# Antibody Fv design against a surface-adhesin protein E-like domain

An arginine on a target loop sits between VH and VL, touched by both. The target is a surface-adhesin protein E-like domain-containing protein from unclassified Betaproteobacteria.

Target sequence: MKKNKLKNFLFIGTLIFSPPTYAEFVWVHFSHNKVATFFYDPSTLKENKHFKDILILANYTKPNRSGEHSVIVKQKFDCKRARYKIMRLESHALKNGKGPVITEYPGQKQWRPVVSSTPDSDLLKIICLK

Starting Fv: VH: QVQLKESGPGLVAPSQSLSITCTVSGFSLTSYPVSWIRQPPGKGLEWLGVIISSGYKYYNSAFLSRLSISKDNSKSQVFLKMNSLQTDDTAIYYCVRISGPPMDVWGAGTTVTVSS VL: DVLMTQTPLSLPVSLGDQASISCRSSQSLDDPYLLPTLEWYLQKPGQSPQLLIYKISDRFSGVPDRFSGSGSGTDFTLKINRVEAEDLGLYYCFQTSIYTETFGGGTKLEIK

Folding the sequences together gives this model.
């Protein structure tokens, strides 16, 4: 979720009934492979000691067999042990997490190692400060 | 009500081309992908490729040089073409609808025999 | 390409037995960016395959609850709690997370 909300509320009495704005994601590129380009939103980073939660966007270069064009993943990193866990995943019909949700996956219990030369290893280096 | 029906040549000589037409009813090709699958006699299932709603296509890497999939949305038809047939291309050929992730409705299949 | 290895190749059972079929992939299907799509199909003699399970564990409409799917990573299982005569046939796992999409080699569920 983006921190930068579009605020059209007036400090001095202009447009009173502007609808509430949702924060938009600010997707920052961090990796790519032959299947997708990967982004994260720094404003979604949540820290608890050496654990880091973050939203990751993968934009597919082409829509897949089910018409999915992007995926948003909430992922927890363990910076001490260099491992991660998928907390939630949803796929979307359009790039950038736009359009209808096609598939949802709930959180998983198991931790997985961050493998070198993967998008997860690139993001680990960014969000897990030494 | 959702139905797919394959129509192919039956018997084809080696080195010739295969053309199979999948005629669909009860759904639109603009909304659903269609996959092609084959099964050689006494053997397992083999994925050949898919054409998705937008017209993008994906092929089994083993067939990339000799397989093409196309469709005509207005005629509700999907086409499989395979060049340079050999006897081991003998199989039942299926077209299959994809609904979300799974292949939910299968055609009955059409048998293609490659023999001289 | 991803190789899908099914075991056993043949699974003889008595009616009412629990049956368990394993499917192992040569690569992890847990990549969150490729969506882990693992499916199970039954092909009865003389018929087209029919969908049983998708998304690893979701039963397709009309599939009895004696069928269950589970797994992650490289290891996936289809379980049949009490085998009935209508369950006999060839079972295939199928992965769609990684192109080329690939079937397992099949498992024949048959009467002892």
């Amino acid at each position: 979720m983006k921190k930068n909300k579009l605020k059209n509320f007036l400090f001095i009495g202009t447009l009173i009934f502007s609808p509430p704005t949702y924060a938009e994601f600010v997707w920052v590129h961090f990796s790519h492979n032959k299947v997708a380009t990967f982004f994260y939103d720094p404003s979604t980073l949540k820290e608890n000691k050496h654990f880091k939660d973050i939203l990751i966007l993968a934009n597919y270069t082409k829509p897949n067999r089910s018409g999915e064009h992007s995926v948003i993943v909430k992922q927890k990193f363990d910076c001490k042990r260099a491992r991660y866990k998928i907390m939630r995943l949803e796929s979307h019909a359009l790039k950038n997490g736009k359009g209808p949700v096609i598939t949802e996956y709930p959180g998983q219990k198991q931790w997985r190692p961050v493998v070198s030369s993967t998008p997860d290893s690139d993001l680990l280096k960014i969000i897990c400060l030494k | 009500q959702v139905q797919l029906k394959e129509s192919g040549p039956g018997l084809v000589a080696p080195s010739q081309s295969l053309s199979i037409t999948c005629t669909v009813s009860g759904f639109s090709l603009t909304s659903y992908p269609v996959s092609w699958i084959r099964q050689p006699p006494g053997k397992g299932l083999e994925w050949l490729g898919v054409i998705i709603s937008s017209g993008y296509k994906y092929y089994n890497s083993a067939f990339l040089s000799r397989l093409s999939i196309s469709k005509d949305n207005s005629k509700s038809q999907v086409f499989l073409k395979m060049n340079s047939l050999q006897t081991d291309d003998t199989a039942i050929y299926y077209c299959v609808r994809i609904s979300g992730p799974p292949m939910d409705v299968w055609g009955a299949g059409t048998t293609v025999t490659v023999s001289s | 390409d991803v190789l899908m290895t099914q075991t056993p190749l043949s699974l003889p059972v008595s009616l009412g037995d629990q049956a368990s079929i394993s499917c192992r992939s040569s690569q992890s299907l847990d990549d969150p960016y490729l969506l882990p799509t693992l499916e199970w199909y039954l092909q009865k003699p003389g018929q087209s395959p029919q969908l049983l399970i998708y998304k690893i564990s979701d039963r397709f409409s009309g599939v009895p609850d004696r069928f269950s799917g589970s797994g992650s990573g490289t290891d996936f299982t289809l379980k049949i709690n009490r085998v009935e005569a209508e369950d006999l046939g060839l079972y295939y796992c199928f992965q769609t997370s990684i192109y080329t999409e690939t079937f397992g080699g099949g498992t024949k569920l048959e009467i002892k």

All structures here are modeled, and every verdict on binding is a prediction drawn from them rather than a measurement. Numbering runs sequentially along each chain, without an antibody scheme. Binder residues are marked VH or VL, and unmarked residues are the target's.

Initially, that arginine, Arg65, lies against VH Ile52, VH Ile98 and VL Thr96 and forms a salt bridge with VL Glu101. CDR-L1 rests on the target's strands.

Round 1. VL S97G, in CDR-L3, raises predicted affinity sharply and becomes the current lead. The serine has no stable contact, and glycine only grazes Arg65. However, VL Thr96 gains a hydrogen bond to Arg65 and VL Tyr99 reaches Val35, suggesting that a more flexible backbone lets the neighbors settle.

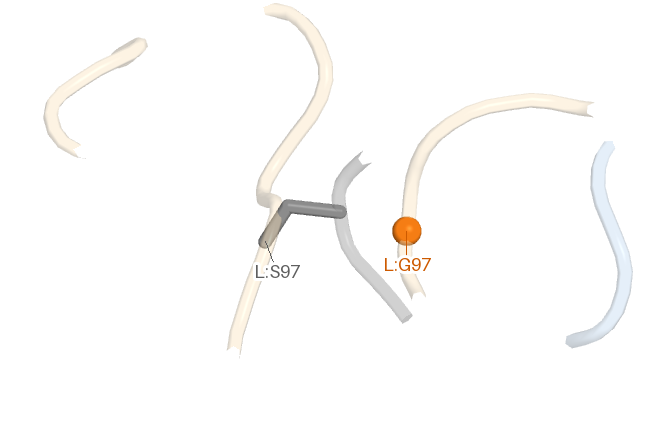
VL S97G, with the old side chain gray and the new residue orange; target residues, otherwise blue, are too distant to appear. Each close-up shows one of several predicted models, with close polar atoms joined by dashes; the description keeps to bonds found in a majority of the models.

Round 2. Together, VH Y56K, VL L34V and VL Y99D score far below the current lead. Beforehand, VH Tyr56 covers Lys62 and Pro63, VL Leu34 touches Val35 and Tyr60, and VL Tyr99 meets Val35 and hydrogen-bonds to the Lys62 backbone. The variant cannot be placed reliably, so lost packing is only a plausible cause.

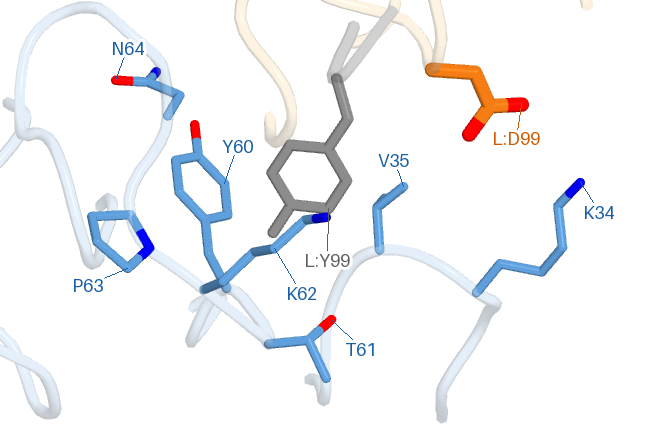
VL Y99D beside Lys34, Val35 and the stretch from Tyr60 to Asn64.

Round 3. With VH Y56A, VL D30W and VL Y99A, computed binding goes down. The tryptophan trades a backbone hydrogen bond to Arg112 for a hydrogen bond to Tyr84 and packing against Ile86, Gln108 and Arg112. Neither alanine keeps its tyrosine's contacts around Lys62, a loss that may outweigh the gain.

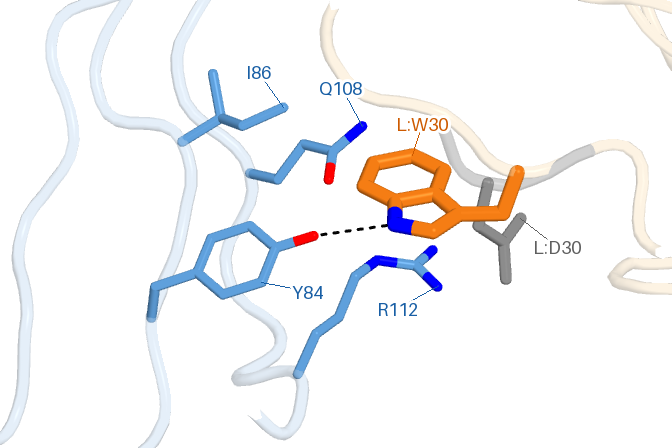
VL D30W with Tyr84, Ile86, Gln108 and Arg112.

Round 4. VL Y33I is strongly disfavored by the calculation. This CDR-L1 tyrosine fills a pocket lined by Phe38, Ile56, Ala58 and Val73, hydrogen-bonding to Gln75, Asp120 and, through its backbone, Tyr60. Isoleucine gives no dependable model, and presumably lacks both the ring's reach and its polar tip.

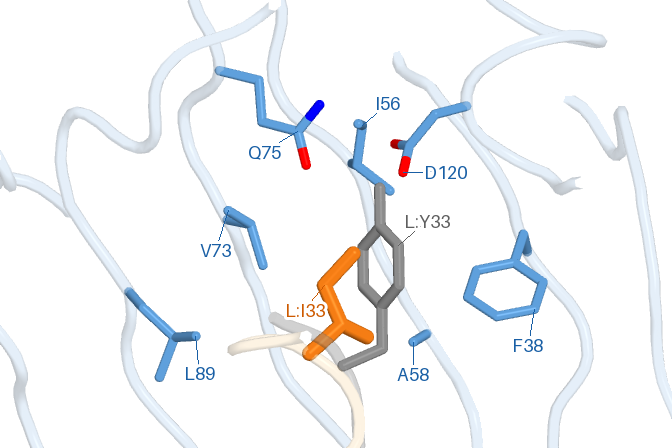
VL Y33I among Phe38, Ile56, Val73, Gln75 and Asp120.

Round 5. Predicted affinity rises with VH P33N, VH G55D and VL T96S, and all three carry forward. In CDR-H1, asparagine hydrogen-bonds to the Arg65 backbone, whereas proline hardly reaches that residue. VH Tyr58 also gains a bond to this backbone while leaving Lys62. VH position 55 stays out of contact, and VL Ser96 preserves threonine's interactions with Arg65. The new bonds may explain the gain, but no change is isolated.

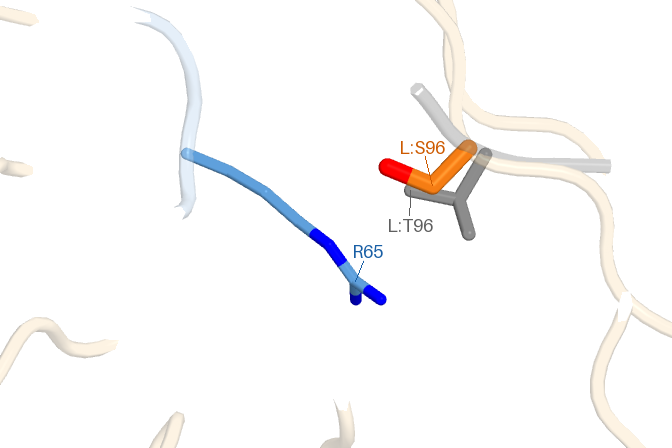
VL T96S next to Arg65.

Round 6. VL Y33D sends predicted affinity far lower. The tyrosine's pocket contacts give way to a complex too uncertain to interpret. A short, charged side chain is probably costly to bury among Phe38, Ile56 and Val73, especially near the acidic Asp120.

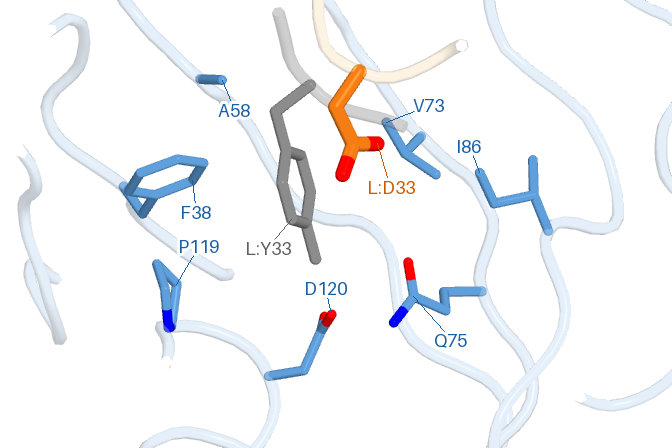
VL Y33D with Phe38, Val73, Gln75 and Asp120.

Round 7. Combining VL E39N, VL Y99I and VL E101H scores far below the current lead. Asparagine loses the salt bridge from VL Glu39 to Arg65, isoleucine exchanges tyrosine's Val35 contact for a backbone hydrogen bond to Arg65, and histidine stays against the arginine. Removing two acids around a positive charge is a likely cause.

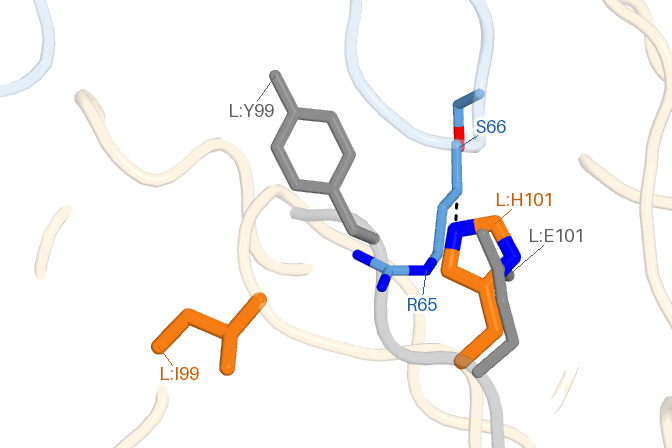
VL Y99I and VL E101H near Arg65 and Ser66, with the old binder overlaid on the new pose.

Round 8. Computed binding goes down with VL E101D. Glutamate rests against Arg65 in the current lead, and aspartate adds a salt bridge, so the local contacts do not explain the decline. The shorter side chain may shift the target loop, since VH Tyr58 switches its hydrogen bond from the backbone of Arg65 to that of Pro63.

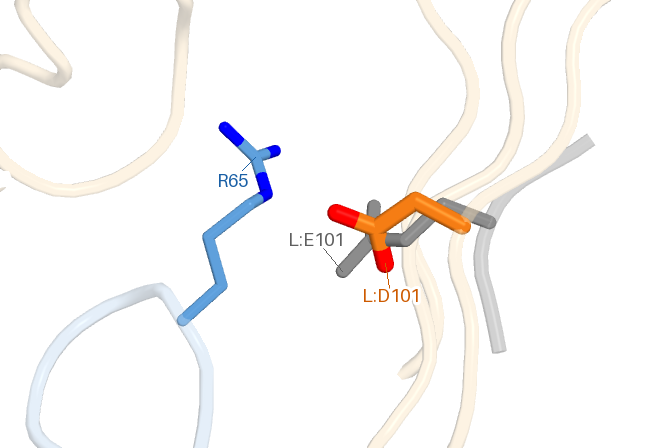
VL E101D beside Arg65.

Round 9. Predicted affinity falls with VL S96E. A salt bridge to Arg65 replaces serine's hydrogen bond. With VL Glu39 and VL Glu101 already nearby, another acid may cost more in crowding and repulsion than it returns.

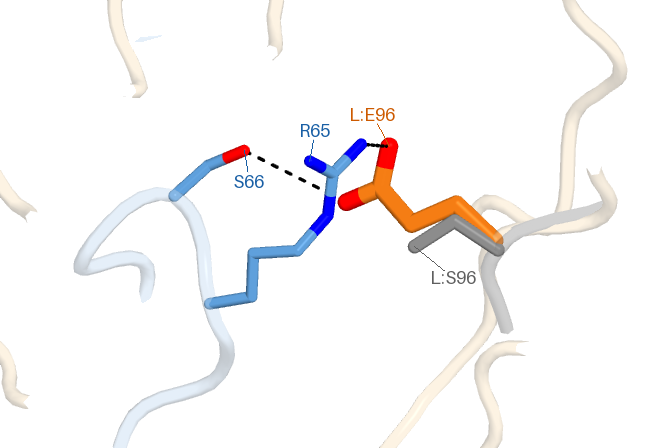
VL S96E with Arg65 and Ser66.

Round 10. VH Y32S, in CDR-H1, is favored by the calculation and joins the current lead. Neither residue contacts the target consistently, so the effect appears indirect. VH Val50 and VH Pro102 close against Arg65, while VH Pro101 loses its backbone hydrogen bond and VL Glu101 its packing there.

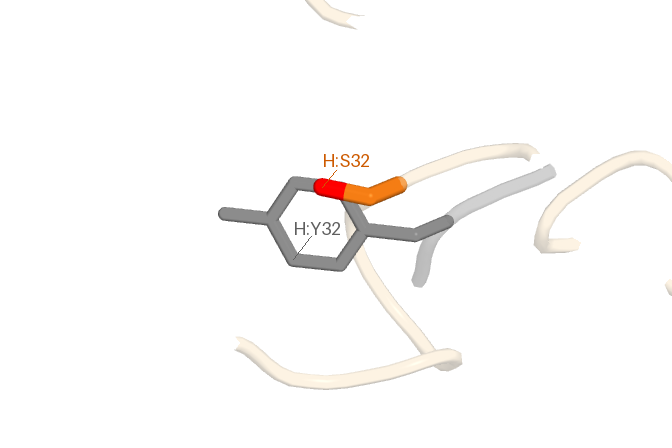
VH Y32S, with no target residue near enough to draw.

Round 11. For VH Y56W, VL Y33F and VL L35N, predicted affinity is much lower. Tryptophan retains the contacts with Lys62 and Pro63. Phenylalanine occupies the pocket but lacks the hydroxyl that bonds to Gln75 and Asp120. Asparagine swaps leucine's packing against Val71 and Leu89 for a hydrogen bond to Glu68. Either VL change could account for much of the drop.

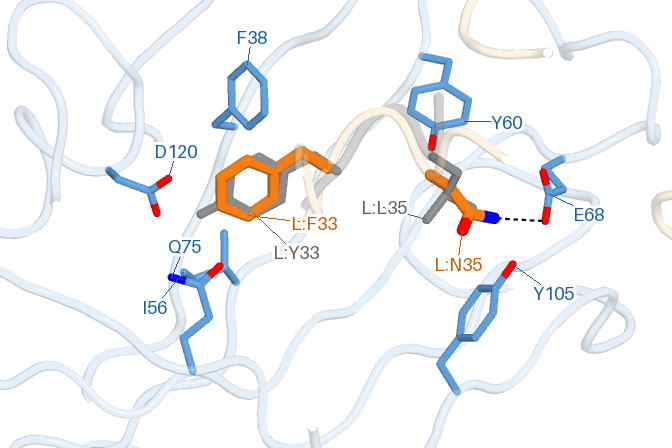
VL Y33F and VL L35N with Phe38, Glu68, Gln75 and Asp120.

Round 12. The calculation heavily disfavors VL Y33S, VL L35K and VL T37I together. They replace the pocket tyrosine, the leucine on Val71 and Leu89, and a threonine that skims Arg65. No trustworthy pose emerges, perhaps because serine and lysine suit these nonpolar surfaces poorly.

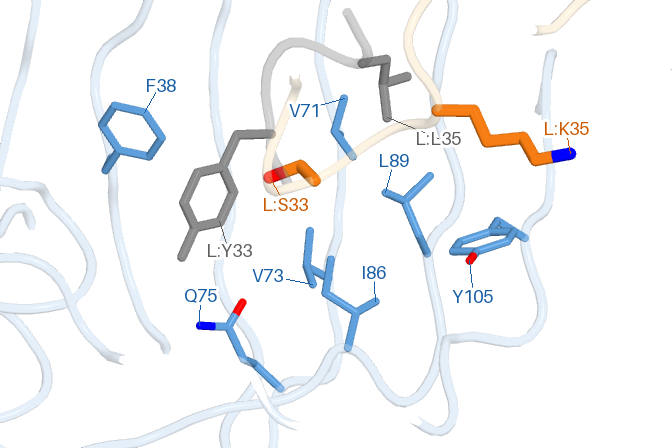
VL Y33S and VL L35K with Phe38, Val71, Val73 and Leu89.

Round 13. With VL P32I, VL L35Y and VL F94L, computed binding goes down steeply. Proline's contacts with Tyr84 and Ile86 vanish, as do those of VL Leu35 with Val71 and Leu89 and phenylalanine's slight touch on Arg65. No replacement engages the target steadily, suggesting that shape matters as well as hydrophobicity.

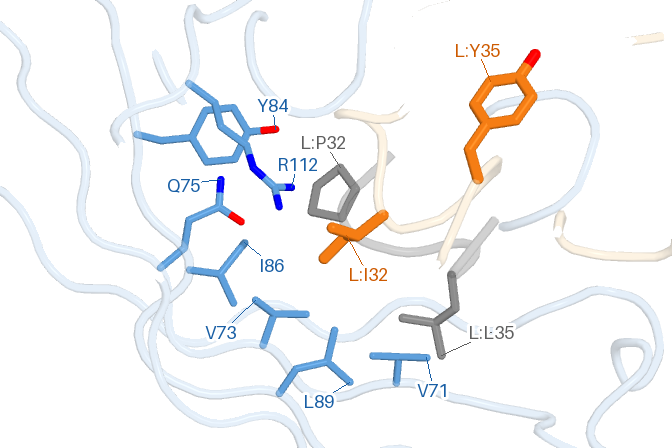
VL P32I and VL L35Y with Val71, Tyr84, Ile86 and Leu89.

Round 14. VL E101Q scores far below the current lead. Glutamine packs and hydrogen-bonds with Arg65, which glutamate now only brushes, but VH Val50 and VH Pro102 lose the arginine and VH Tyr58 loses its bond to that backbone. Given aspartate's milder penalty in an earlier lead, both charge and length probably matter.

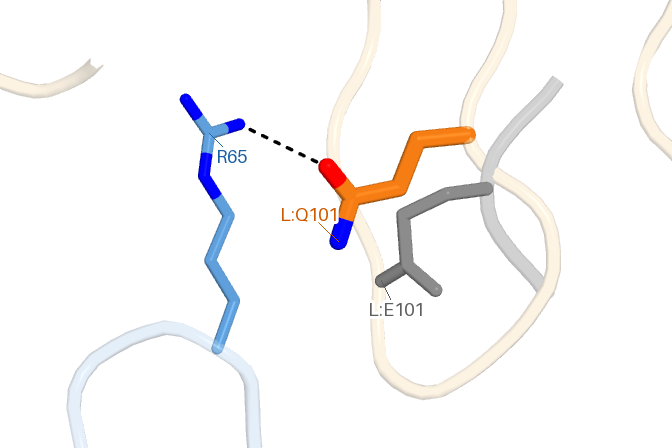
VL E101Q beside Arg65.

The best design is the lead from round 10, carrying VH Y32S, VH P33N, VH G55D, VL T96S and VL S97G. Its predicted affinity is far higher than the starting Fv's, and its interface is modeled with confidence.

Final Fv: VH: QVQLKESGPGLVAPSQSLSITCTVSGFSLTSSNVSWIRQPPGKGLEWLGVIISSDYKYYNSAFLSRLSISKDNSKSQVFLKMNSLQTDDTAIYYCVRISGPPMDVWGAGTTVTVSS VL: DVLMTQTPLSLPVSLGDQASISCRSSQSLDDPYLLPTLEWYLQKPGQSPQLLIYKISDRFSGVPDRFSGSGSGTDFTLKINRVEAEDLGLYYCFQSGIYTETFGGGTKLEIK

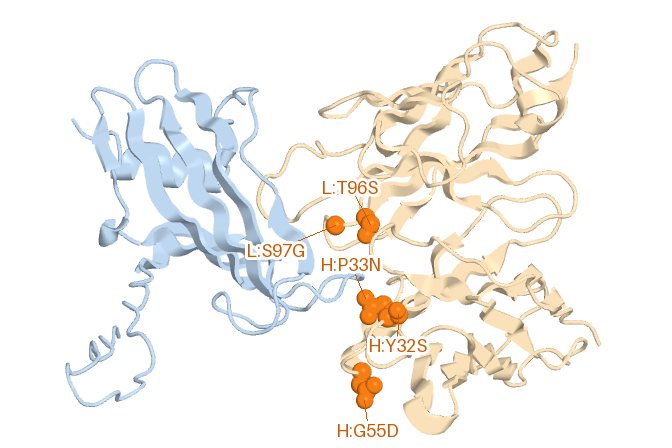
The final complex, with the target pale blue, the binder pale orange and changed side chains as orange spheres.

## What the target wants

On the strands, the predictions favor tyrosine at VL 33, with its ring in the nonpolar pocket and its hydroxyl toward Gln75 and Asp120. VL Pro32, VL Leu34 and VL Leu35 supply the surrounding packing, while VH Tyr56 and VL Tyr99 lay aromatic rings against Lys62. These supporting positions are tested only in combinations.

Around Arg65, the calculation prefers glutamates at VL 39 and VL 101, a small hydroxyl side chain at VL 96 and glycine at VL 97. VH Asn33 and VH Tyr58 bond to the arginine's backbone, and nonpolar VH residues enclose it, apparently helped by serine at VH 32.

The predictions argue against removing the pocket tyrosine, shortening or neutralizing VL Glu101, or adding an acid at VL 96, even when the change creates a new salt bridge or hydrogen bond.